# Fitting a nanobody to resistin-like beta

A protein surface made of strands and loops poses a mixed chemical problem. Its nonpolar groups benefit from being covered, but its charges and backbone groups already have partners in water, and a binder that buries them must offer something in exchange. Here the surface belongs to resistin-like beta from Leptobrachium leishanense, and the binder is a nanobody, a single antibody domain with three variable loops, CDR1 to CDR3.

Target sequence: MVTSKKSICDYTMKVTGIIIIISLGSVLTSGYNNECCLSDLVSMDNLLKSLADKIAGKIKLACFDVHEKTDTATCPEGSTPSSCTCGMACGSWDIRSGTTCHCQCENMDWTTARCCKTAVKN

Starting nanobody: QVQLQESGGGLVQAGGSLRLSCAASGSTSSILSTGWYRQAPGKEREFVAAINRDGRLRYADSVKGRFTISRDNAKNTVYLQMNSLKPEDTAVYYCAVIREDDPFQLYWGQGTQVTVSS

Residues are numbered sequentially along each chain, not by an antibody scheme. Every structure and binding outcome here comes from prediction, and none has been measured.

A script picks the substitutions and applies them to the baseline, the best design so far. The first baseline is the starting nanobody, which has no reliable predicted position on the target.

## CDR2 and the neighbouring loops

Design 1 makes N52→K in the binder's CDR2, replacing a neutral amide that has no assignable contacts with a long, positive side chain. Is this a predicted upgrade in binding?

Result: No, it is a predicted downgrade. The nanobody's position remains uncertain, so contacts cannot explain the loss, and N52 stays.

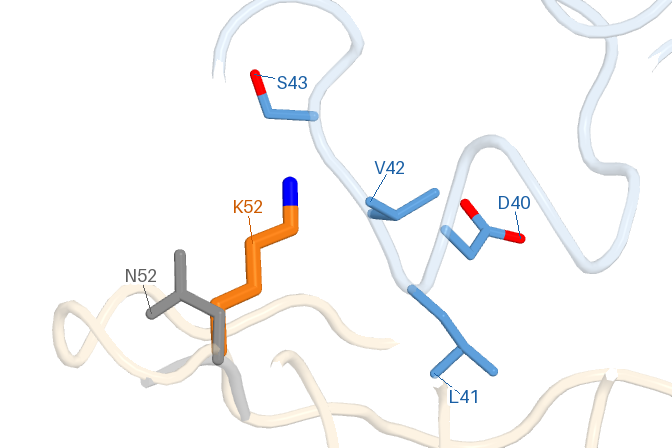
N52→K, with the old binder laid onto the new pose, shows the old side chain in gray, the new one in orange and target D40, L41, V42 and S43 in blue. Only one of the repeated predictions is pictured each time, with dashes for its possible hydrogen bonds; some don't hold up in repeat predictions, and the text doesn't count them.

Design 2 makes R56→Y, trading a CDR2 arginine with no known partner for an uncharged aromatic ring. Is modelled binding up, down or flat?

Result: Down, in the prediction. No dependable pose emerges to suggest why, and the baseline keeps R56.

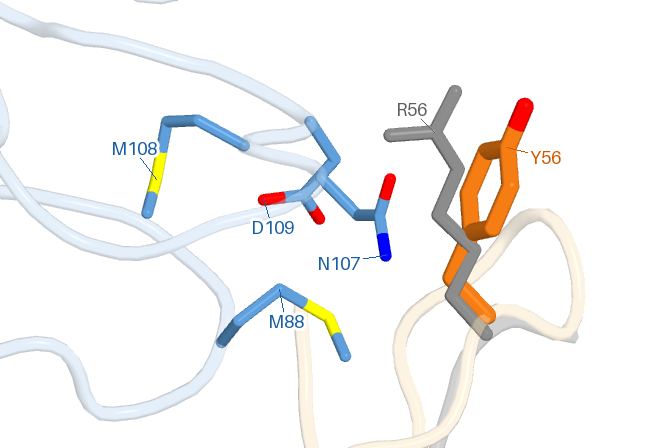
R56→Y is shown with target M88, N107, M108 and D109.

Design 3 combines L32→Y in CDR1 with D102→Y and F104→D in CDR3. None of the old residues has established contacts. Where does this variant stand in predicted binding?

Result: Behind the baseline, and still without a settled position. The computed loss cannot be divided among the substitutions, and all three are dropped.

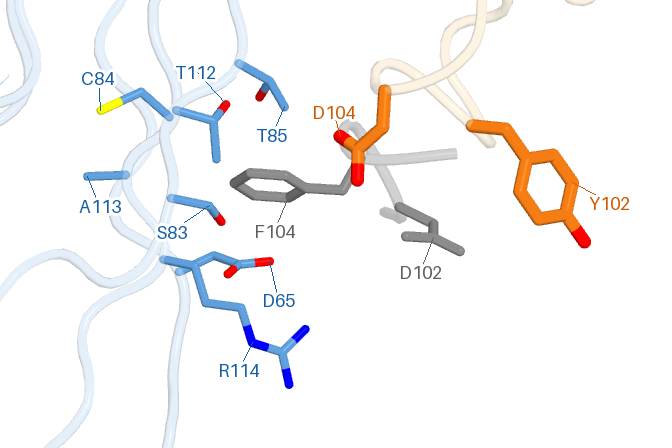
F104→D and D102→Y appear with target D65, S83 to T85 and T112 to R114.

Design 4 makes F104→D alone, putting a short carboxylate in place of a CDR3 ring whose surroundings are unknown. Is expected binding an improvement or a regression?

Result: A predicted regression, so F104 stays. Losing nonpolar surface may be the cost, though there is no trustworthy pose against which to check that idea.

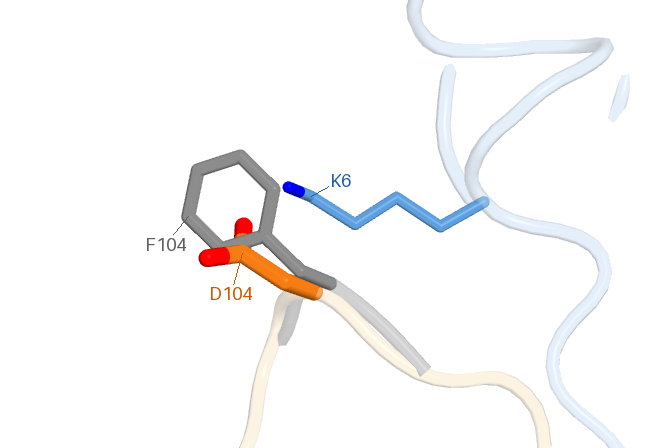
F104→D is drawn with target K6, the old binder laid onto the new pose.

Design 5 makes L57→E in CDR2, turning a leucine with no defined contacts into an acid. Is predicted binding better, worse or the same?

Result: About the same, as computed. E57 only grazes target M88, which may be why its charge matters little. The substitution is not carried forward.

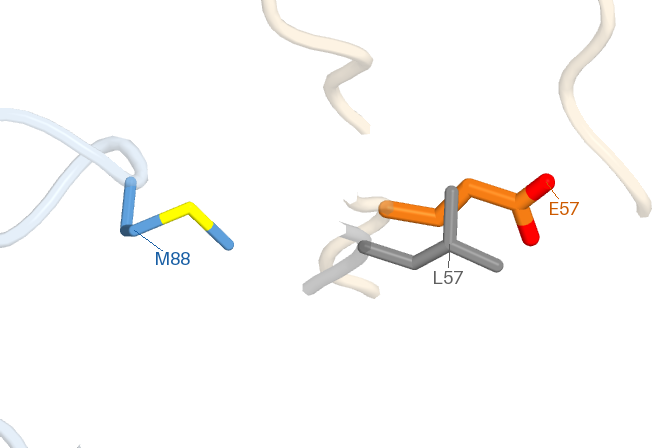
L57→E is shown beside target M88.

## The CDR3 loop

Design 6 makes P103→M. The proline, whose contacts are undetermined, restricts the CDR3 backbone, whereas methionine is flexible. Does the prediction count this as an upgrade?

Result: No, binding is expected to weaken, and P103 stays. A looser loop could be responsible, but the complex is too uncertain to tell.

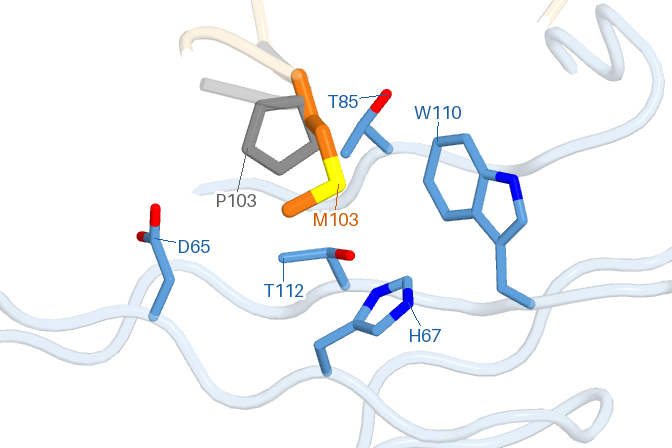
P103→M appears with target D65, H67, T85, W110 and T112.

Design 7 makes F104→G, removing altogether a side chain that has no identified partner. Does computed binding go up, go down or stay flat?

Result: Down, by prediction, with the placement still unresolved. Either the missing ring or glycine's extra backbone freedom might contribute. The baseline is unchanged.

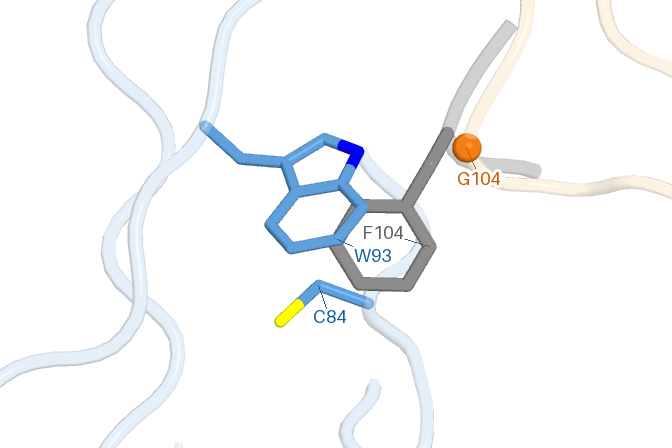
F104→G is drawn with target C84 and W93, the old binder laid onto the new pose.

Design 8 makes F104→E, replacing the same unplaced ring with an acid one carbon longer than aspartate. Is that an improvement or a regression in modelled binding?

Result: A modelled regression, and it is discarded. There are again no reliable contacts to read, but aspartate, glycine and glutamate all trail phenylalanine, suggesting that bulk or aromatic character matters here.

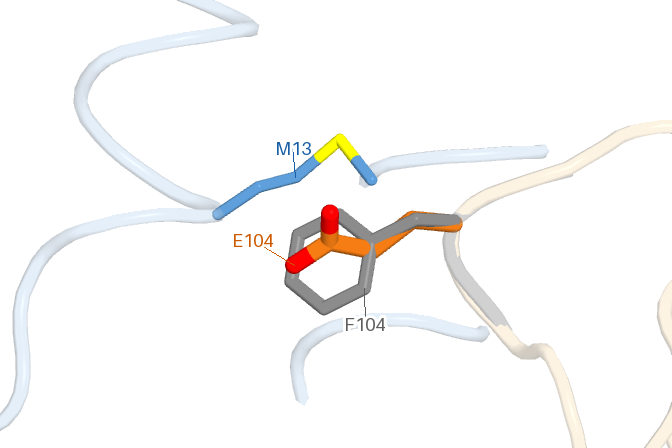
F104→E is drawn with target M13, the old binder laid onto the new pose.

Design 9 makes I98→T, R99→T and E100→Y, removing two charges from a stretch of CDR3 with no established contacts. Is it expected to bind better, worse or the same?

Result: Worse, according to the prediction. The nanobody finds no convincing position, no single substitution can be blamed, and none is kept.

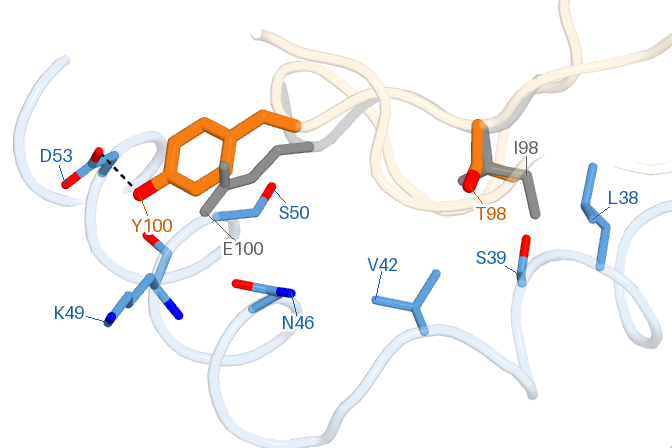
E100→Y and I98→T appear with target residues including L38, V42, N46, K49 and D53, the old binder laid onto the new pose.

Design 10 makes F104→W, exchanging the phenyl ring, still without known partners, for tryptophan's two fused rings. Is this an upgrade in predicted binding?

Result: Yes, a large predicted upgrade, and it becomes the baseline. The nanobody now has a defined pose, with W104 resting against target strand residues D65, S83, C84, T85, T112 and R114. These are mostly polar, but their carbon atoms can still support a flat ring. Tryptophan probably spans this patch more fully than phenylalanine, while glycine and the acids offer no comparable face.

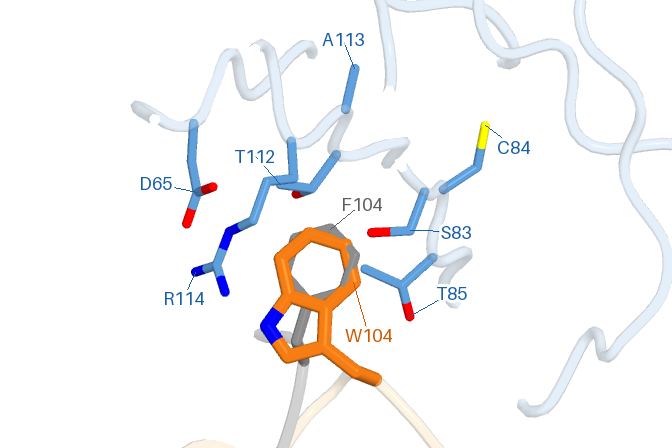
F104→W is shown with target D65, S83 to T85 and T112 to R114.

## Around the target's M88 loop

Design 11 makes I98→A, shortening a CDR3 side chain that lies against target G87, A89 and W110. Is expected binding up, down or flat?

Result: Down in the model, so I98 stays. A98 holds no steady contact with the target, and the interface shifts. Binder S33 and Y37 lose their hydrogen bonds to the backbone of target A89, and S33 leaves target M88. Binder F47 and R58 gain contacts with A89, and binder R56 bonds to the backbone of target M108. These gains apparently do not repay what is lost when position 98 falls short of the surface.

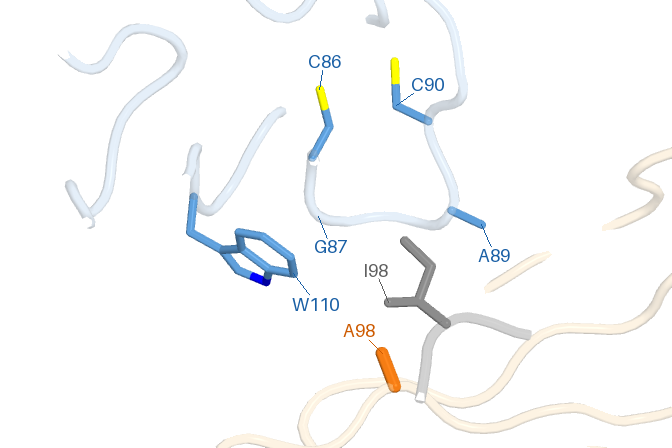
I98→A appears with target C86, G87, A89, C90 and W110.

Design 12 makes T34→Y in CDR1, R58→K in CDR2 and L106→A in CDR3. In the baseline, T34 brushes target A89 and L106 sits against it. R58 hydrogen-bonds to the backbone of target M88 and lies along M88, C90, C105 and E106. Where does the prediction place this variant?

Result: Far behind the baseline in computed binding. The defined pose disappears, and the set is dropped. Lysine keeps the charge but lacks arginine's flat guanidinium group, which might matter, although the other two substitutions could equally be responsible.

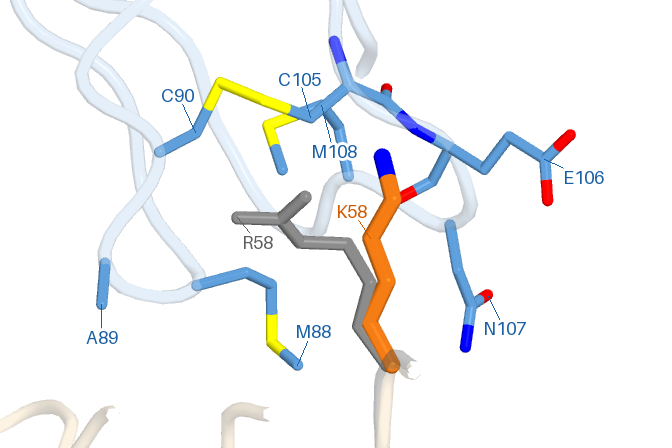
R58→K is drawn with target M88 to C90 and C105 to M108, the variant laid onto the earlier design's pose.

Design 13 makes G35→L in CDR1, with W104→Y and L106→T in CDR3. G35 just reaches target A89, L106 rests on that same residue, and W104 covers the target's strand patch around T85 and T112. Is modelled binding an improvement or a regression?

Result: A large predicted regression, with no reliable pose, so nothing is kept. A smaller ring at 104 is a plausible cause given design 10, but crowding at 35 or lost packing at 106 cannot be excluded.

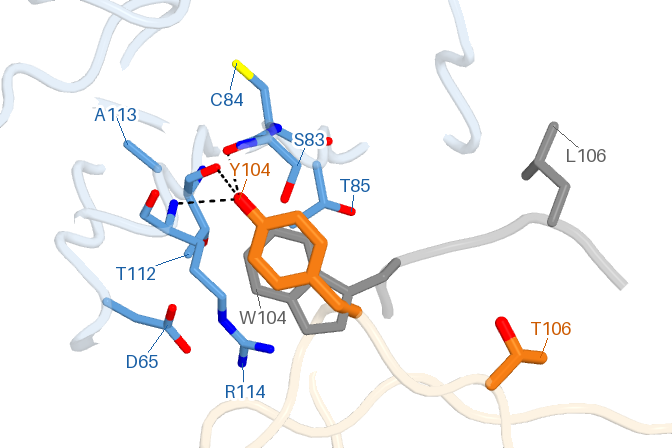
W104→Y and L106→T appear with target D65, S83 to T85 and T112 to R114.

Design 14 makes A50→R, R56→G and L57→M, all in CDR2. A50 touches target M88. R56 lies against target M88, N107 and D109 and hydrogen-bonds to N107, as does the backbone of L57. Is computed binding better, worse or the same?

Result: Far worse in the prediction, and the nanobody can no longer be placed with confidence. Arginine may be too large for position 50, and glycine removes the side chain at 56, but these effects are not separated. The baseline stands.

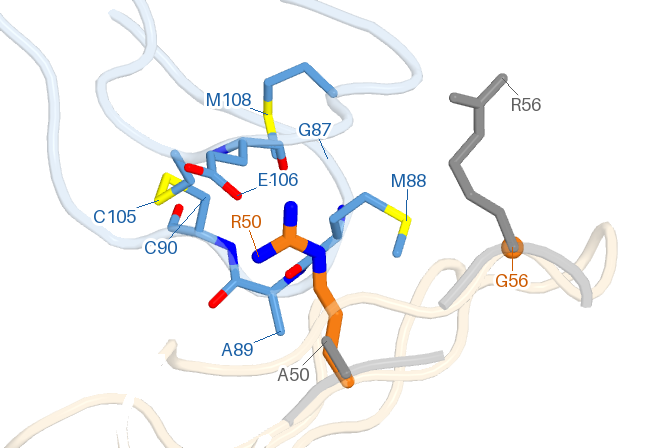
A50→R and R56→G are drawn with target G87 to C90, C105, E106 and M108, the variant laid onto the earlier design's pose.

Design 15 makes L57→H, putting a polar ring on the CDR2 residue whose backbone bonds to target N107. Is it expected to be an upgrade?

Result: No, it is a downgrade in predicted binding, and L57 stays. H57 only skims target M88 and N107, and its backbone bond is gone. Binder R56 gains bonds to the backbone of target N107 and M108, and binder F47 meets target A89. However, binder S33 and Y37 lose their bonds to A89, and S33 leaves M88. Since glutamate at 57 is neutral in the starting nanobody, the cause may be how histidine shifts this pose, more than any strict need for leucine.

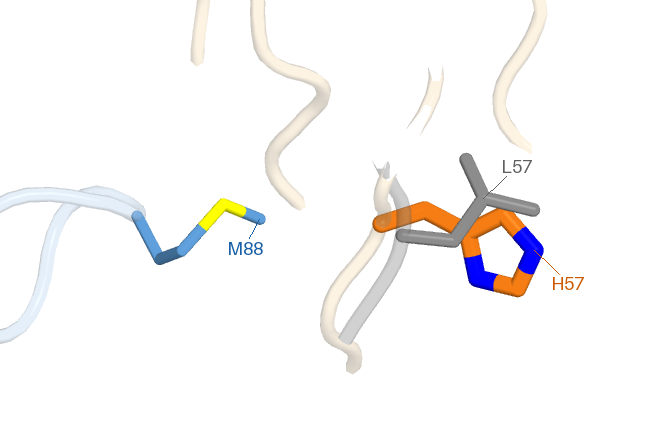
L57→H is shown beside target M88.

Design 16 makes R58→Y alone. This CDR2 arginine bonds to the backbone of target M88 and stretches across M88, C90, C105 and E106. Is predicted binding up, down or flat?

Result: Sharply down, as modelled, with no dependable pose left. R58 stays. Tyrosine probably cannot reproduce its mix of flexible reach, hydrogen-bond donors and positive charge near target E106. An aromatic ring that suits one patch need not suit another.

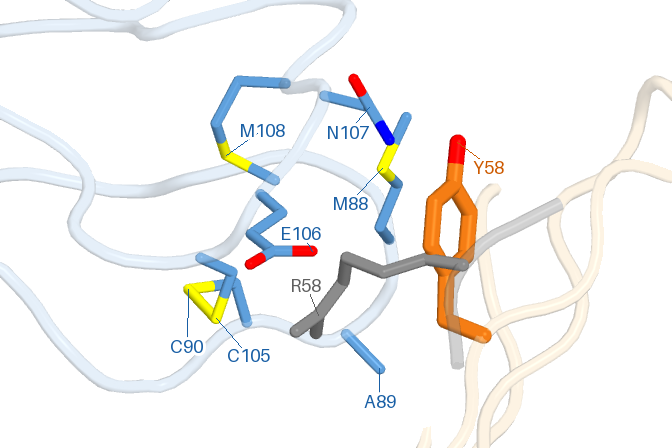
R58→Y appears with target M88 to C90 and C105 to M108.

## CDR1 and CDR3 beside the target's W110

Design 17 makes S33→D in CDR1. The serine touches target M88 and hydrogen-bonds to the backbone of A89, and its replacement carries a negative charge. Where does this variant stand in expected binding?

Result: Ahead, in the prediction, and it becomes the baseline. D33 sits against target G87 and hydrogen-bonds to W110 and the backbone of M88. Binder F47 now meets target A89, binder N52 meets target D109, and binder R56 bonds to the backbone of target M108.

There are costs. D33 lies near the like charge of target D109, binder Y37 loses its bonds to the backbone of target A89 and G91, and binder R58 leaves target E106. The carboxylate's ability to accept hydrogen bonds from two partners, together with the new contacts nearby, seems to outweigh them.

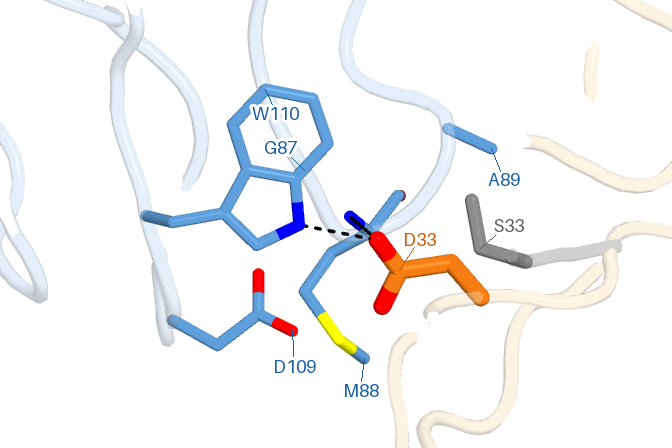
S33→D is shown with target G87, M88, A89, D109 and W110.

Design 18 makes I98→R, P103→V and L106→T in CDR3. I98 and P103 both lean on target W110, and the backbone of P103 bonds to target T85. L106 has no steady contact in this baseline. Is computed binding an improvement or a regression?

Result: A predicted improvement, and all three are carried forward. R98 keeps the contact with target W110 and adds hydrogen bonds to T85 and the backbone of C86. V103 lacks proline's backbone bond but fits against target T85, W110 and T112. T106 makes no lasting contact, and binder D33 leaves target G87. Arginine's reach and valine's packing are plausible contributors, though neither is tested alone.

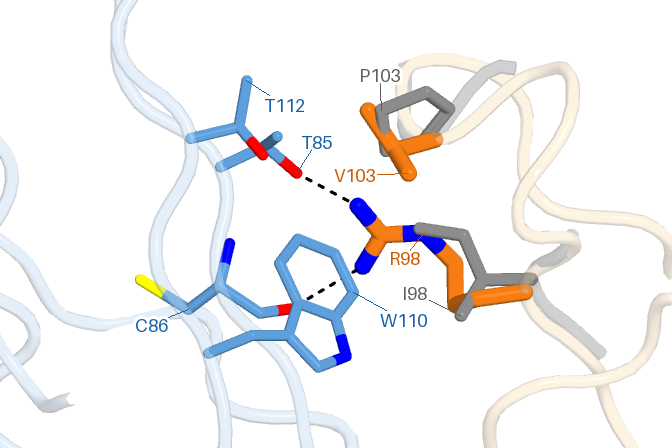
P103→V and I98→R appear with target T85, C86, W110 and T112.

## The whole interface

Design 18 is the best overall, carrying S33→D, I98→R, P103→V, F104→W and L106→T. It has a confidently modelled interface and is predicted to bind far better than the starting nanobody.

Final nanobody: QVQLQESGGGLVQAGGSLRLSCAASGSTSSILDTGWYRQAPGKEREFVAAINRDGRLRYADSVKGRFTISRDNAKNTVYLQMNSLKPEDTAVYYCAVRREDDVWQTYWGQGTQVTVSS

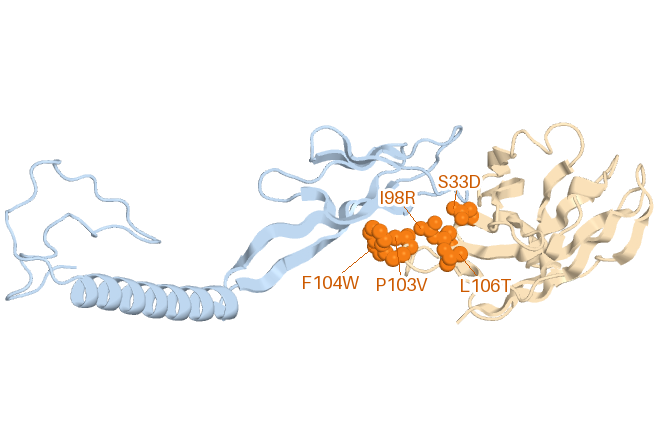
The final complex shows the target in pale blue and the binder in pale orange, with side chains that differ from the start as orange spheres.

The predictions favor, above all, tryptophan at binder position 104. It covers the target's strands at S83 to T85 and T112 to R114, and in the final model it also hydrogen-bonds to target D65. Nearby, they favor a side chain at 98 long enough to reach target W110, with R98 and a compact, nonpolar V103 supported only as part of a group.

Around the target's M88 loop, the predictions favor side chains that bond to the target's backbone: a short acceptor, aspartate, at binder position 33 and a long donor, arginine, at 58. Binder A50, N52 and R56 surround target M88, while framework residues Y37 and F47 cover target A89, although those two aromatics are never varied.

The substitutions to avoid, by these predictions, are acids or glycine at 104, alanine at 98, tyrosine at 58 and histidine at 57. Bulky residues at 34, 35 and 50 also call for caution, though each appears only alongside other changes. The favored binder lays a broad ring on the target's strands and meets the backbone of its loops with well-placed hydrogen bonds.